User: My target is a translation initiation inhibitor from Pseudomonadota, possibly one domain of it.

Target: MMKLRYVAGMVMGAAVLSGCQAQSRAPEVVIVEDMPALGAYSSAVKAGGMVYVAGVVAYNPETQSFTPANIEAQTMQVFANLKQVLAAAGCDLEDVVKANVYLKNPADYATMNEVYSLHFPGYKPARTTVPGVDWGRDDILIEIDVIAKLP

Starting minibinder: MDDDERVDITREELERRLEEVREELGDDPNSTLGQLYDIAFEEFRRSYRKGIKRSDLRFLNAFVDYIQRKKQ

Co-folded model of the target and the binder:
């Protein structure tokens, strides 16, 4: 239960970064209206010309519900969500240099990898895949975080 | 030419490509492939407003190939 809070819900942090000055030493927080962070973390932060994206699960912001528990659909939804976060930061999947993939069932690896590969048709970022992850929920099969380089 | 380059594609052409995918799926609302289509459709609908990149078109083509392989 507790591990899902960072993606679920409707809270919007409107205009939190409005008025930030040029001399800020804090990392720039990225706000994604349709997918607000619901815990003690930001959806992404920009620092040193890079974007660090928090782990993304298969919450569907269009339906405001969790994507059904099949690995193909959840991998697709995770990438749709990653693209929204990256876009809010001013970049896209082509700018990703590292991906960390957390996978509940090791048997899903091949199928996950097929769907993953659709989203990197050109060069592919460095990747770590960690199987056997348990979020304390049966309906979360995959989580991905990425690091991107701002253009 | 890189993947980040915006391309000039009409809304009508993108919608035509998505309709081809829908036709191949056969509209089974309980299928895994139907769920994949719905997710892809929402993402492309969002992309209309930002302009379509070359990498988005490559994704669409790869997605169509994936659907065709899985439908068999």
């Amino acid at each position: 239960m507790m591990k899902l809070r960072y993606v679920a819900g409707m809270v919007m942090g409107a205009a939190v970064l409005s008025g930030c000055q040029a001399q800020s030493r804090a990392p720039e927080v990225v706000i994604v209206e349709d997918m607000p962070a619901l815990g003690a973390y930001s959806s992404a932060v920009k620092a040193g010309g890079m974007v660090y994206v928090a782990g993304v699960v298969a919450y569907n912001p269009e339906t405001q519900s969790f994507t059904p528990a099949n690995i193909e659909a959840q991998t697709m939804q995770v990438f749709a969500n990653l693209k929204q976060v990256l876009a809010a930061a001013g970049c896209d999947l082509e700018d990703v240099v590292k991906a960390n993939v957390y996978l509940k069932n090791p048997a899903d690896y091949a199928t996950m990898n097929e769907v993953y590969s659709l989203h990197f048709p050109g060069y592919k970022p460095a990747r770590t895949t960690v199987p056997g992850v348990d979020w304390g929920r049966d309906d979360i099969l995959i989580e991905i975080d990425v690091i991107a380089k701002l253009p | 030419m890189d993947d980040d380059e915006r391309v000039d594609i009409t809304r009508e052409e993108l919608e035509r490509r998505l309709e081809e995918v829908r036709e191949e799926l056969g509209d089974d609302p309980n299928s895994t492939l139907g769920q994949l289509y719905d997710i892809a459709f929402e993402e492309f609908r969002r992309s209309y407003r930002k302009g379509i990149k070359r990498s988005d078109l490559r994704f669409l083509n790869a997605f169509v190939d994936y659907i065709q392989r899985k439908k068999q």

What is the site like?

Reply: It is a mostly helical surface, with target Met76 and Leu118 amid charged residues. The binder meets it with helices 2 and 3 and nearby loops. All structures and outcomes here are computed, not measured.

User: Binder Gln35 contacts target Pro68 and Asn70, Ala40 grazes Met76, and Lys70 pairs with Glu114. What do Q35Y, A40L and K70V do?

Reply: Predicted affinity falls sharply, and no reliable pose emerges. Added bulk or lost polar contacts could be responsible.

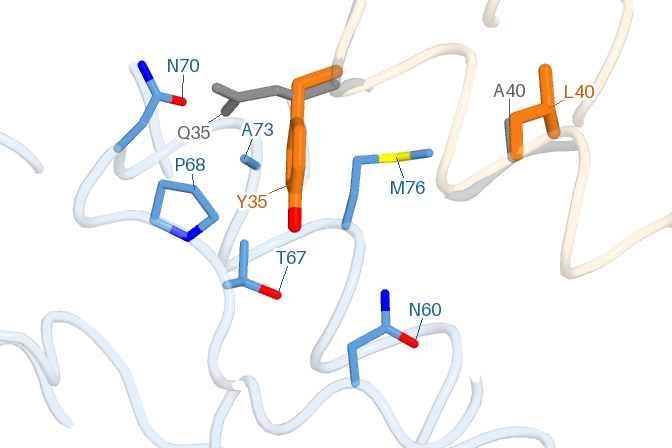
Q35Y and A40L near target Pro68, Asn70 and Met76, with old side chains gray, new ones orange and target residues blue. In every panel, a dashed line is a polar contact in that particular model; the discussion ignores those that don't recur across predictions.

User: What about D3T, E43I, R46E and R69E? Binder Asp3 grazes the target, while the others form salt bridges to its Lys83, Glu62 and Glu114, respectively.

Reply: Predicted affinity is about unchanged, so the parent sequence stays. Binder Ile43 rests against target Ala80 and Lys83; new packing there and elsewhere may offset the lost bridges.

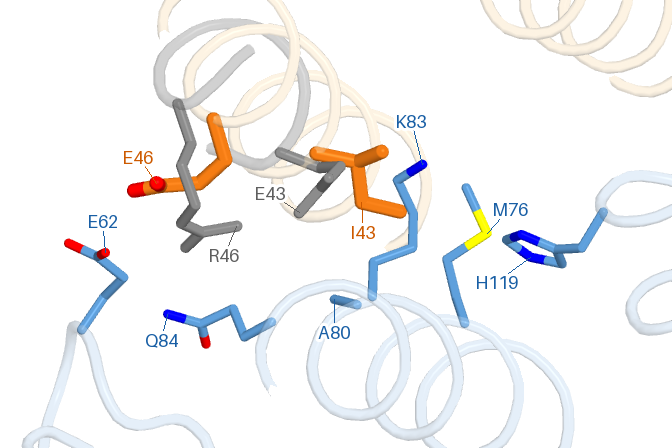
E43I and R46E near target Glu62, Ala80 and Lys83.

User: And K50R, D56V, F63W and Y66N? The old residues respectively graze target Ala87, pair with Lys83, touch Met76 and hydrogen-bond to Glu72.

Reply: This variant comes out far behind in the prediction, without a trustworthy placement. Changing the aromatics of helix 3 may spoil its fit.

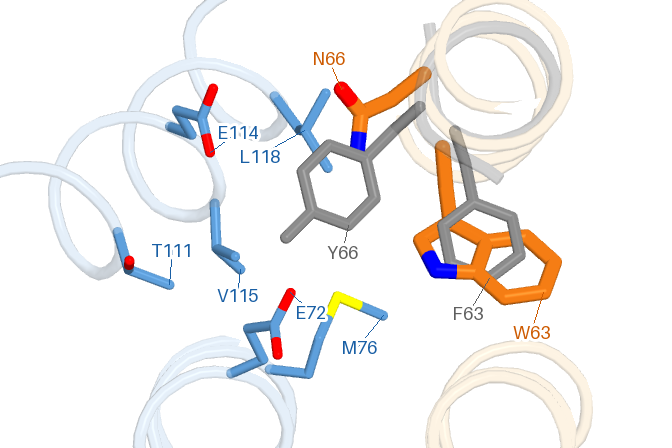
Y66N and F63W, overlaid on the parent's pose, near target Glu72 and Met76.

User: What of D4R, T32P, L36A and E42D? Binder Asp4 and Glu42 sit near target acids, Thr32 touches target Glu72, and Leu36 touches Glu72, Ala73 and Met76.

Reply: Predicted affinity rises, and this becomes the parent sequence. Binder Arg4 pairs with target Asp95, Pro32 meets Asn70 and Glu72, Ala36 retains Glu72 and Met76, and Asp42 leaves Glu62. Less charge repulsion plausibly helps, though no substitution is isolated.

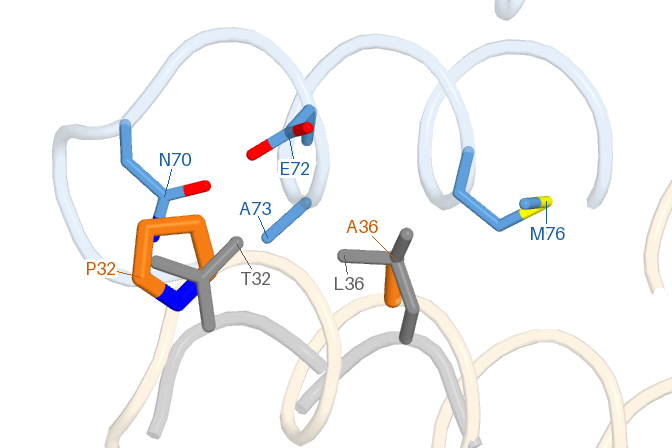
L36A and T32P near target Asn70, Glu72 and Met76.

User: How about I39N, E43D, R46H and Y66N? Binder Ile39 covers target Ala73, Met76 and Gln77; the others' partners include target Lys83, Glu62 and Glu72.

Reply: The variant is predicted to bind far more weakly, and its pose is uncertain. Lost nonpolar packing is one possible cause.

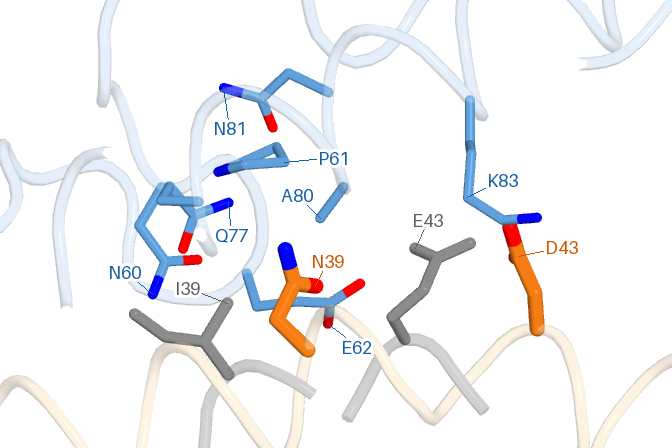
I39N and E43D near target Gln77 and Lys83.

User: And P32N, I39E and R46H? The old residues' contacts include target Asn70, Met76 and Glu62, respectively.

Reply: Predicted affinity decreases greatly, leaving no dependable pose. Burying a charge beside target Met76 could be costly.

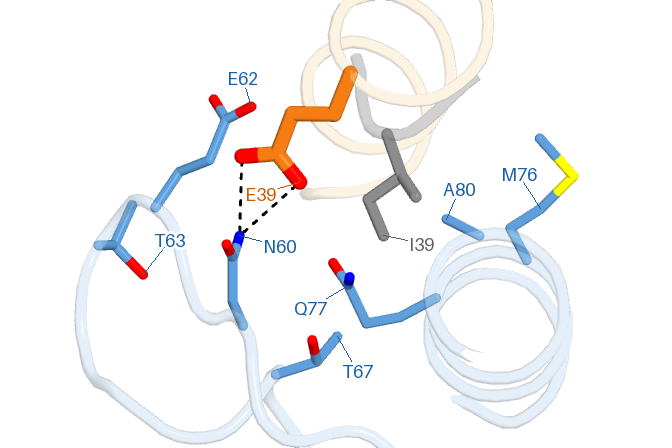
I39E near target Met76 and Gln77.

User: Binder Arg49 has no lasting contact, Ala62 touches target Leu118, and Lys70 pairs with Glu114. What follows from R49E, A62K and K70I?

Reply: The variant comes out ahead in the prediction and becomes the parent sequence. Binder Lys62 reaches target Pro121, while Glu49 and Ile70 make no stable contact. Binder Arg69 now pairs with target Glu114, perhaps replacing the lost bridge.

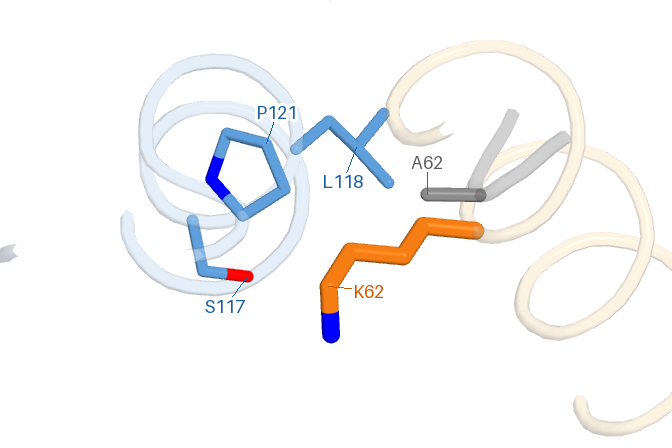
A62K near target Leu118 and Pro121.

User: What about Q35Y, A40N, E43D and F59Y? Binder Gln35 hydrogen-bonds to target Asn70, Glu43 grazes Lys83, and Ala40 and Phe59 touch Met76.

Reply: Predicted affinity falls steeply, with no credible pose. The surface around target Met76 may tolerate polar groups poorly.

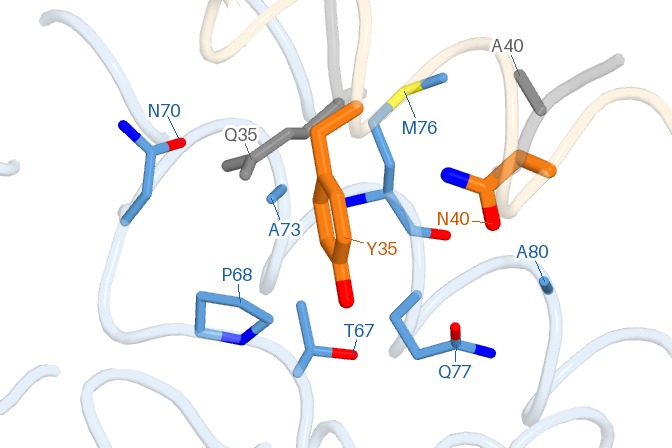
Q35Y and A40N near target Asn70 and Met76.

User: And D3N, E43L and K53M? Binder Asp3 and Glu43 only brush the target, while Lys53 pairs with its Asp92 and Glu94.

Reply: This variant is predicted to bind more weakly. Binder Asn3 hydrogen-bonds to target Glu94 and Leu43 meets Ala80 and Lys83, but Met53 disengages. The lost salt bridges may outweigh those gains.

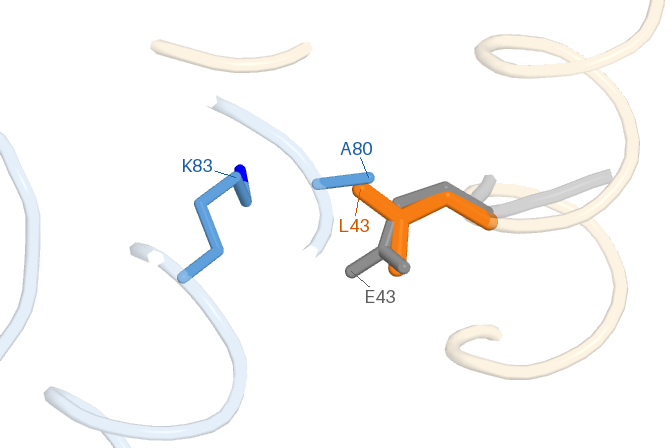
E43L near target Ala80 and Lys83.

User: What does I39S do alone, where isoleucine covers target Ala73, Met76 and Gln77?

Reply: Predicted affinity decreases sharply. Serine hydrogen-bonds to target Asn60 and Gln77, and binder Gln35 loses its contacts. Those new bonds apparently cannot replace nonpolar packing.

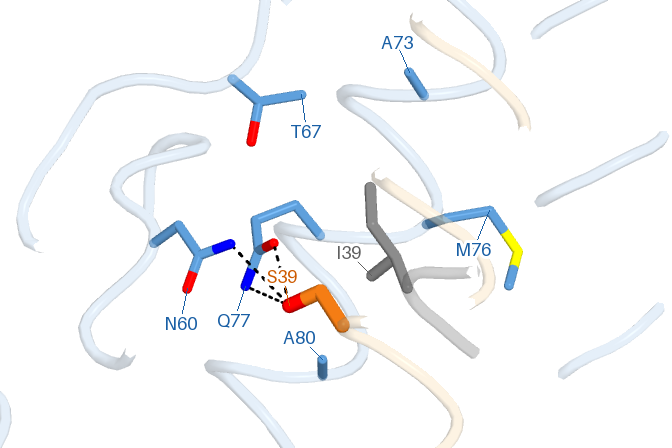
I39S near target Asn60, Met76 and Gln77.

User: And E43I alone, where glutamate skims target Ala80 and Lys83?

Reply: It comes out far behind in the prediction. Isoleucine touches target Ala80, and binder Asp56 now lies near the like-charged target Asp92. These contacts hardly explain so large a loss, and the earlier neutral variant containing E43I suggests that context matters.

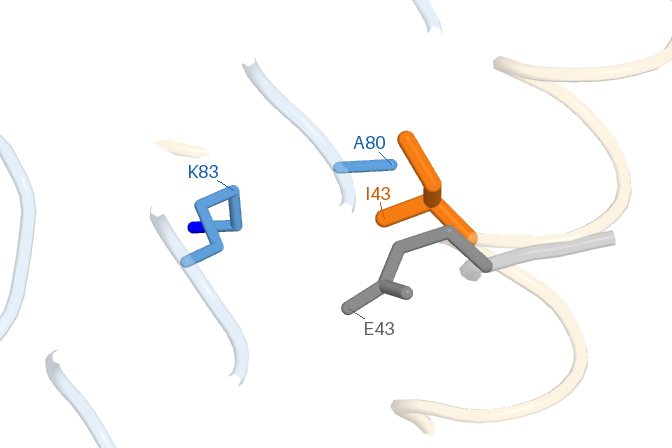
E43I near target Ala80 and Lys83, with the old binder overlaid on the new pose.

User: How do D3Y, I39L, A40D and K62V fare? Binder Asp3 grazes target Glu94, Ile39 and Ala40 touch Met76, and Lys62 touches Pro121.

Reply: Predicted affinity falls a long way, and the placement is unreliable. A charge beside target Met76, or leucine's different branching, might disturb packing.

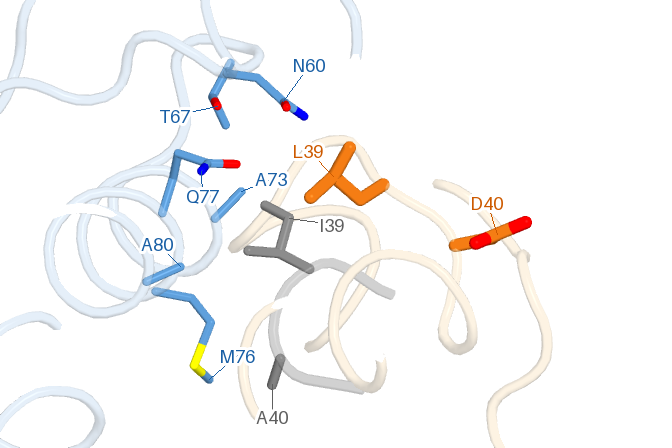
I39L and A40D, overlaid on the parent's pose, near target Met76 and Gln77.

User: And A40E, F59W and Y66V? Binder Ala40 meets target Met76, Phe59 meets Met76, Leu118 and His119, and Tyr66 meets Glu114.

Reply: The variant is predicted to bind much more weakly, with no settled pose. Charge and bulk may both fit poorly around target Met76.

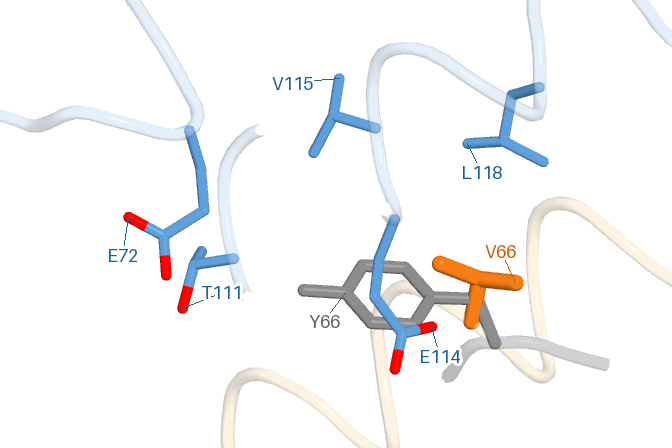
Y66V near target Glu114 and Leu118.

User: What about A36S, K53M, R58K and F59G? The old residues' partners include target Met76, Asp92, Pro121 and Leu118, respectively.

Reply: Predicted affinity decreases steeply, and no pose is convincing. Removing the aromatic ring probably leaves a gap, though the other substitutions may contribute.

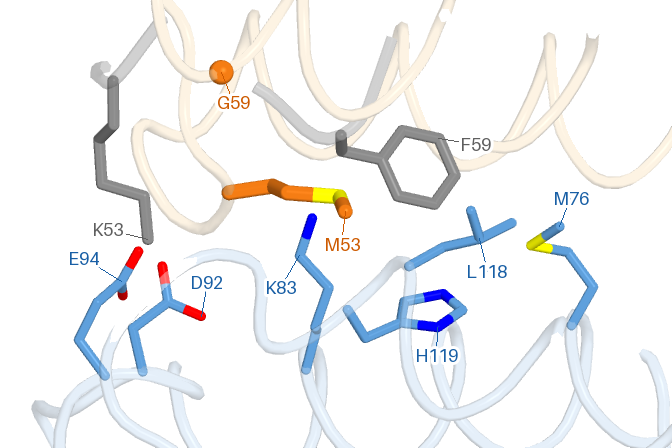
K53M and F59G, overlaid on the parent's pose, near target Asp92, Glu94 and Leu118.

User: What does I39V do alone, given isoleucine's contacts with target Ala73, Met76 and Gln77?

Reply: Predicted affinity increases, making this the parent sequence. Valine keeps target Met76 and Gln77. No new contact explains the gain, but a smaller side chain that stays nonpolar and beta-branched may fit more easily.

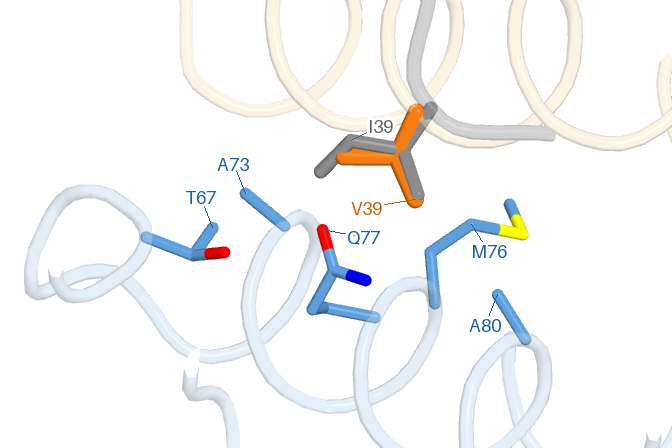
I39V near target Ala73, Met76 and Gln77.

User: And E24A, in helix 1, where glutamate has no lasting target contact?

Reply: Predicted affinity stays about level, and the substitution is not kept. Alanine likewise has no partner, which probably explains it.

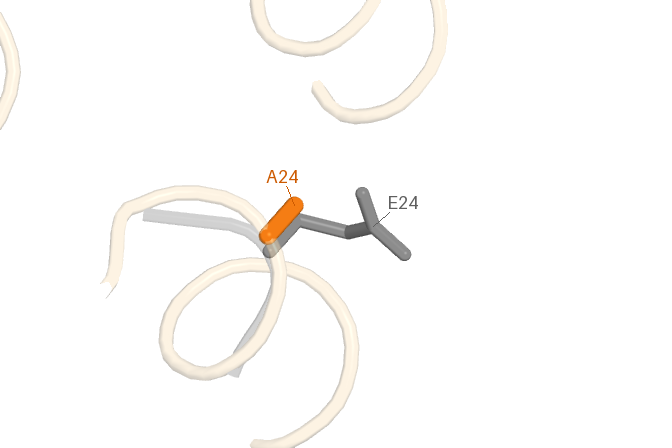
E24A, with no target residue close enough to draw.

User: How about E43H, R58N and F59M? Binder Glu43 now pairs with target Lys83, Arg58 hydrogen-bonds to Pro121's backbone, and Phe59 touches Met76, Leu118 and His119.

Reply: The variant comes out far behind in the prediction. Binder His43 touches only target Ala80, Asn58 disengages, and Met59 loses target His119. These losses may add up.

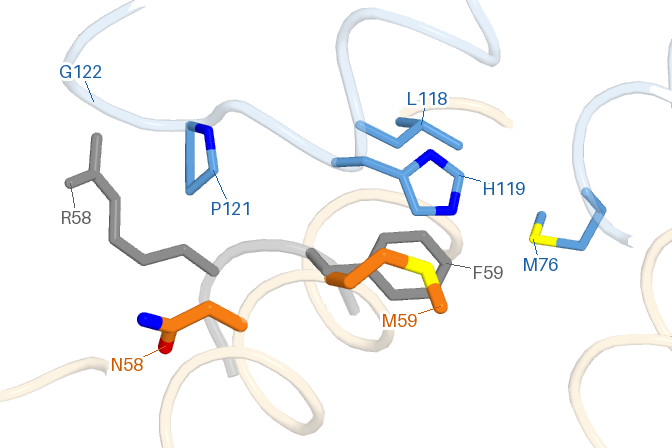
F59M and R58N near target Leu118, His119 and Pro121.

User: And P32R, V39D, A40L and K53Y? Binder Pro32 touches target Asn70 and Glu72, Val39 and Ala40 touch Met76, and Lys53 pairs with Asp92 and Glu94.

Reply: Predicted affinity falls greatly, without a reliable pose. Nonpolar packing and charge pairing probably both suffer.

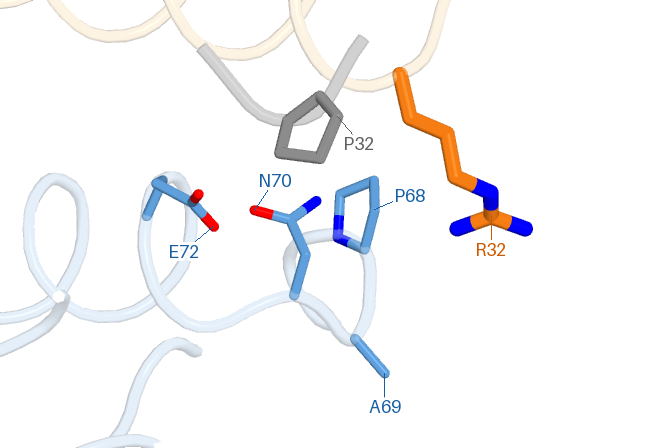
P32R, overlaid on the parent's pose, near target Asn70 and Glu72.

User: Which design is best overall?

Reply: The one carrying D4R, T32P, L36A, I39V, E42D, R49E, A62K and K70I. It is predicted to bind far more tightly than the start, with a confidently modelled interface.

Sequence: MDDRERVDITREELERRLEEVREELGDDPNSPLGQAYDVAFDEFRRSYEKGIKRSDLRFLNKFVDYIQRIKQ

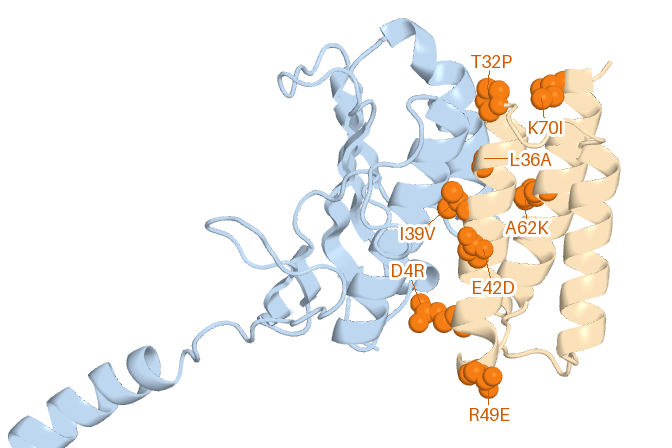
The final complex, with the target pale blue, the binder pale orange and changed side chains as orange spheres.

User: What does this target want from a binder?

Reply: The predictions favor a close nonpolar fit around target Met76 and Leu118, from small binder residues at 36 and 40, valine at 39, and phenylalanines at 59 and 63. Position 39 has the clearest evidence, from single substitutions; the other preferences are inferred from contacts and combined changes.

Around that core, they favor complementary charges: binder Arg4 and Lys53 facing target Asp92, Glu94 and Asp95, Arg46 facing target Glu62, Arg69 facing target Glu114, and Glu43 facing target Lys83. Binder Pro32 and Gln35 hold one edge near target Asn70, while Arg58 and Lys62 hold another at target Pro121.

The predictions disfavor a polar residue at binder position 39 and, on its own, isoleucine at 43. Variants that enlarge binder Ala40 or replace Lys53, Phe59 or Tyr66 also come out behind in the prediction, although always alongside other substitutions.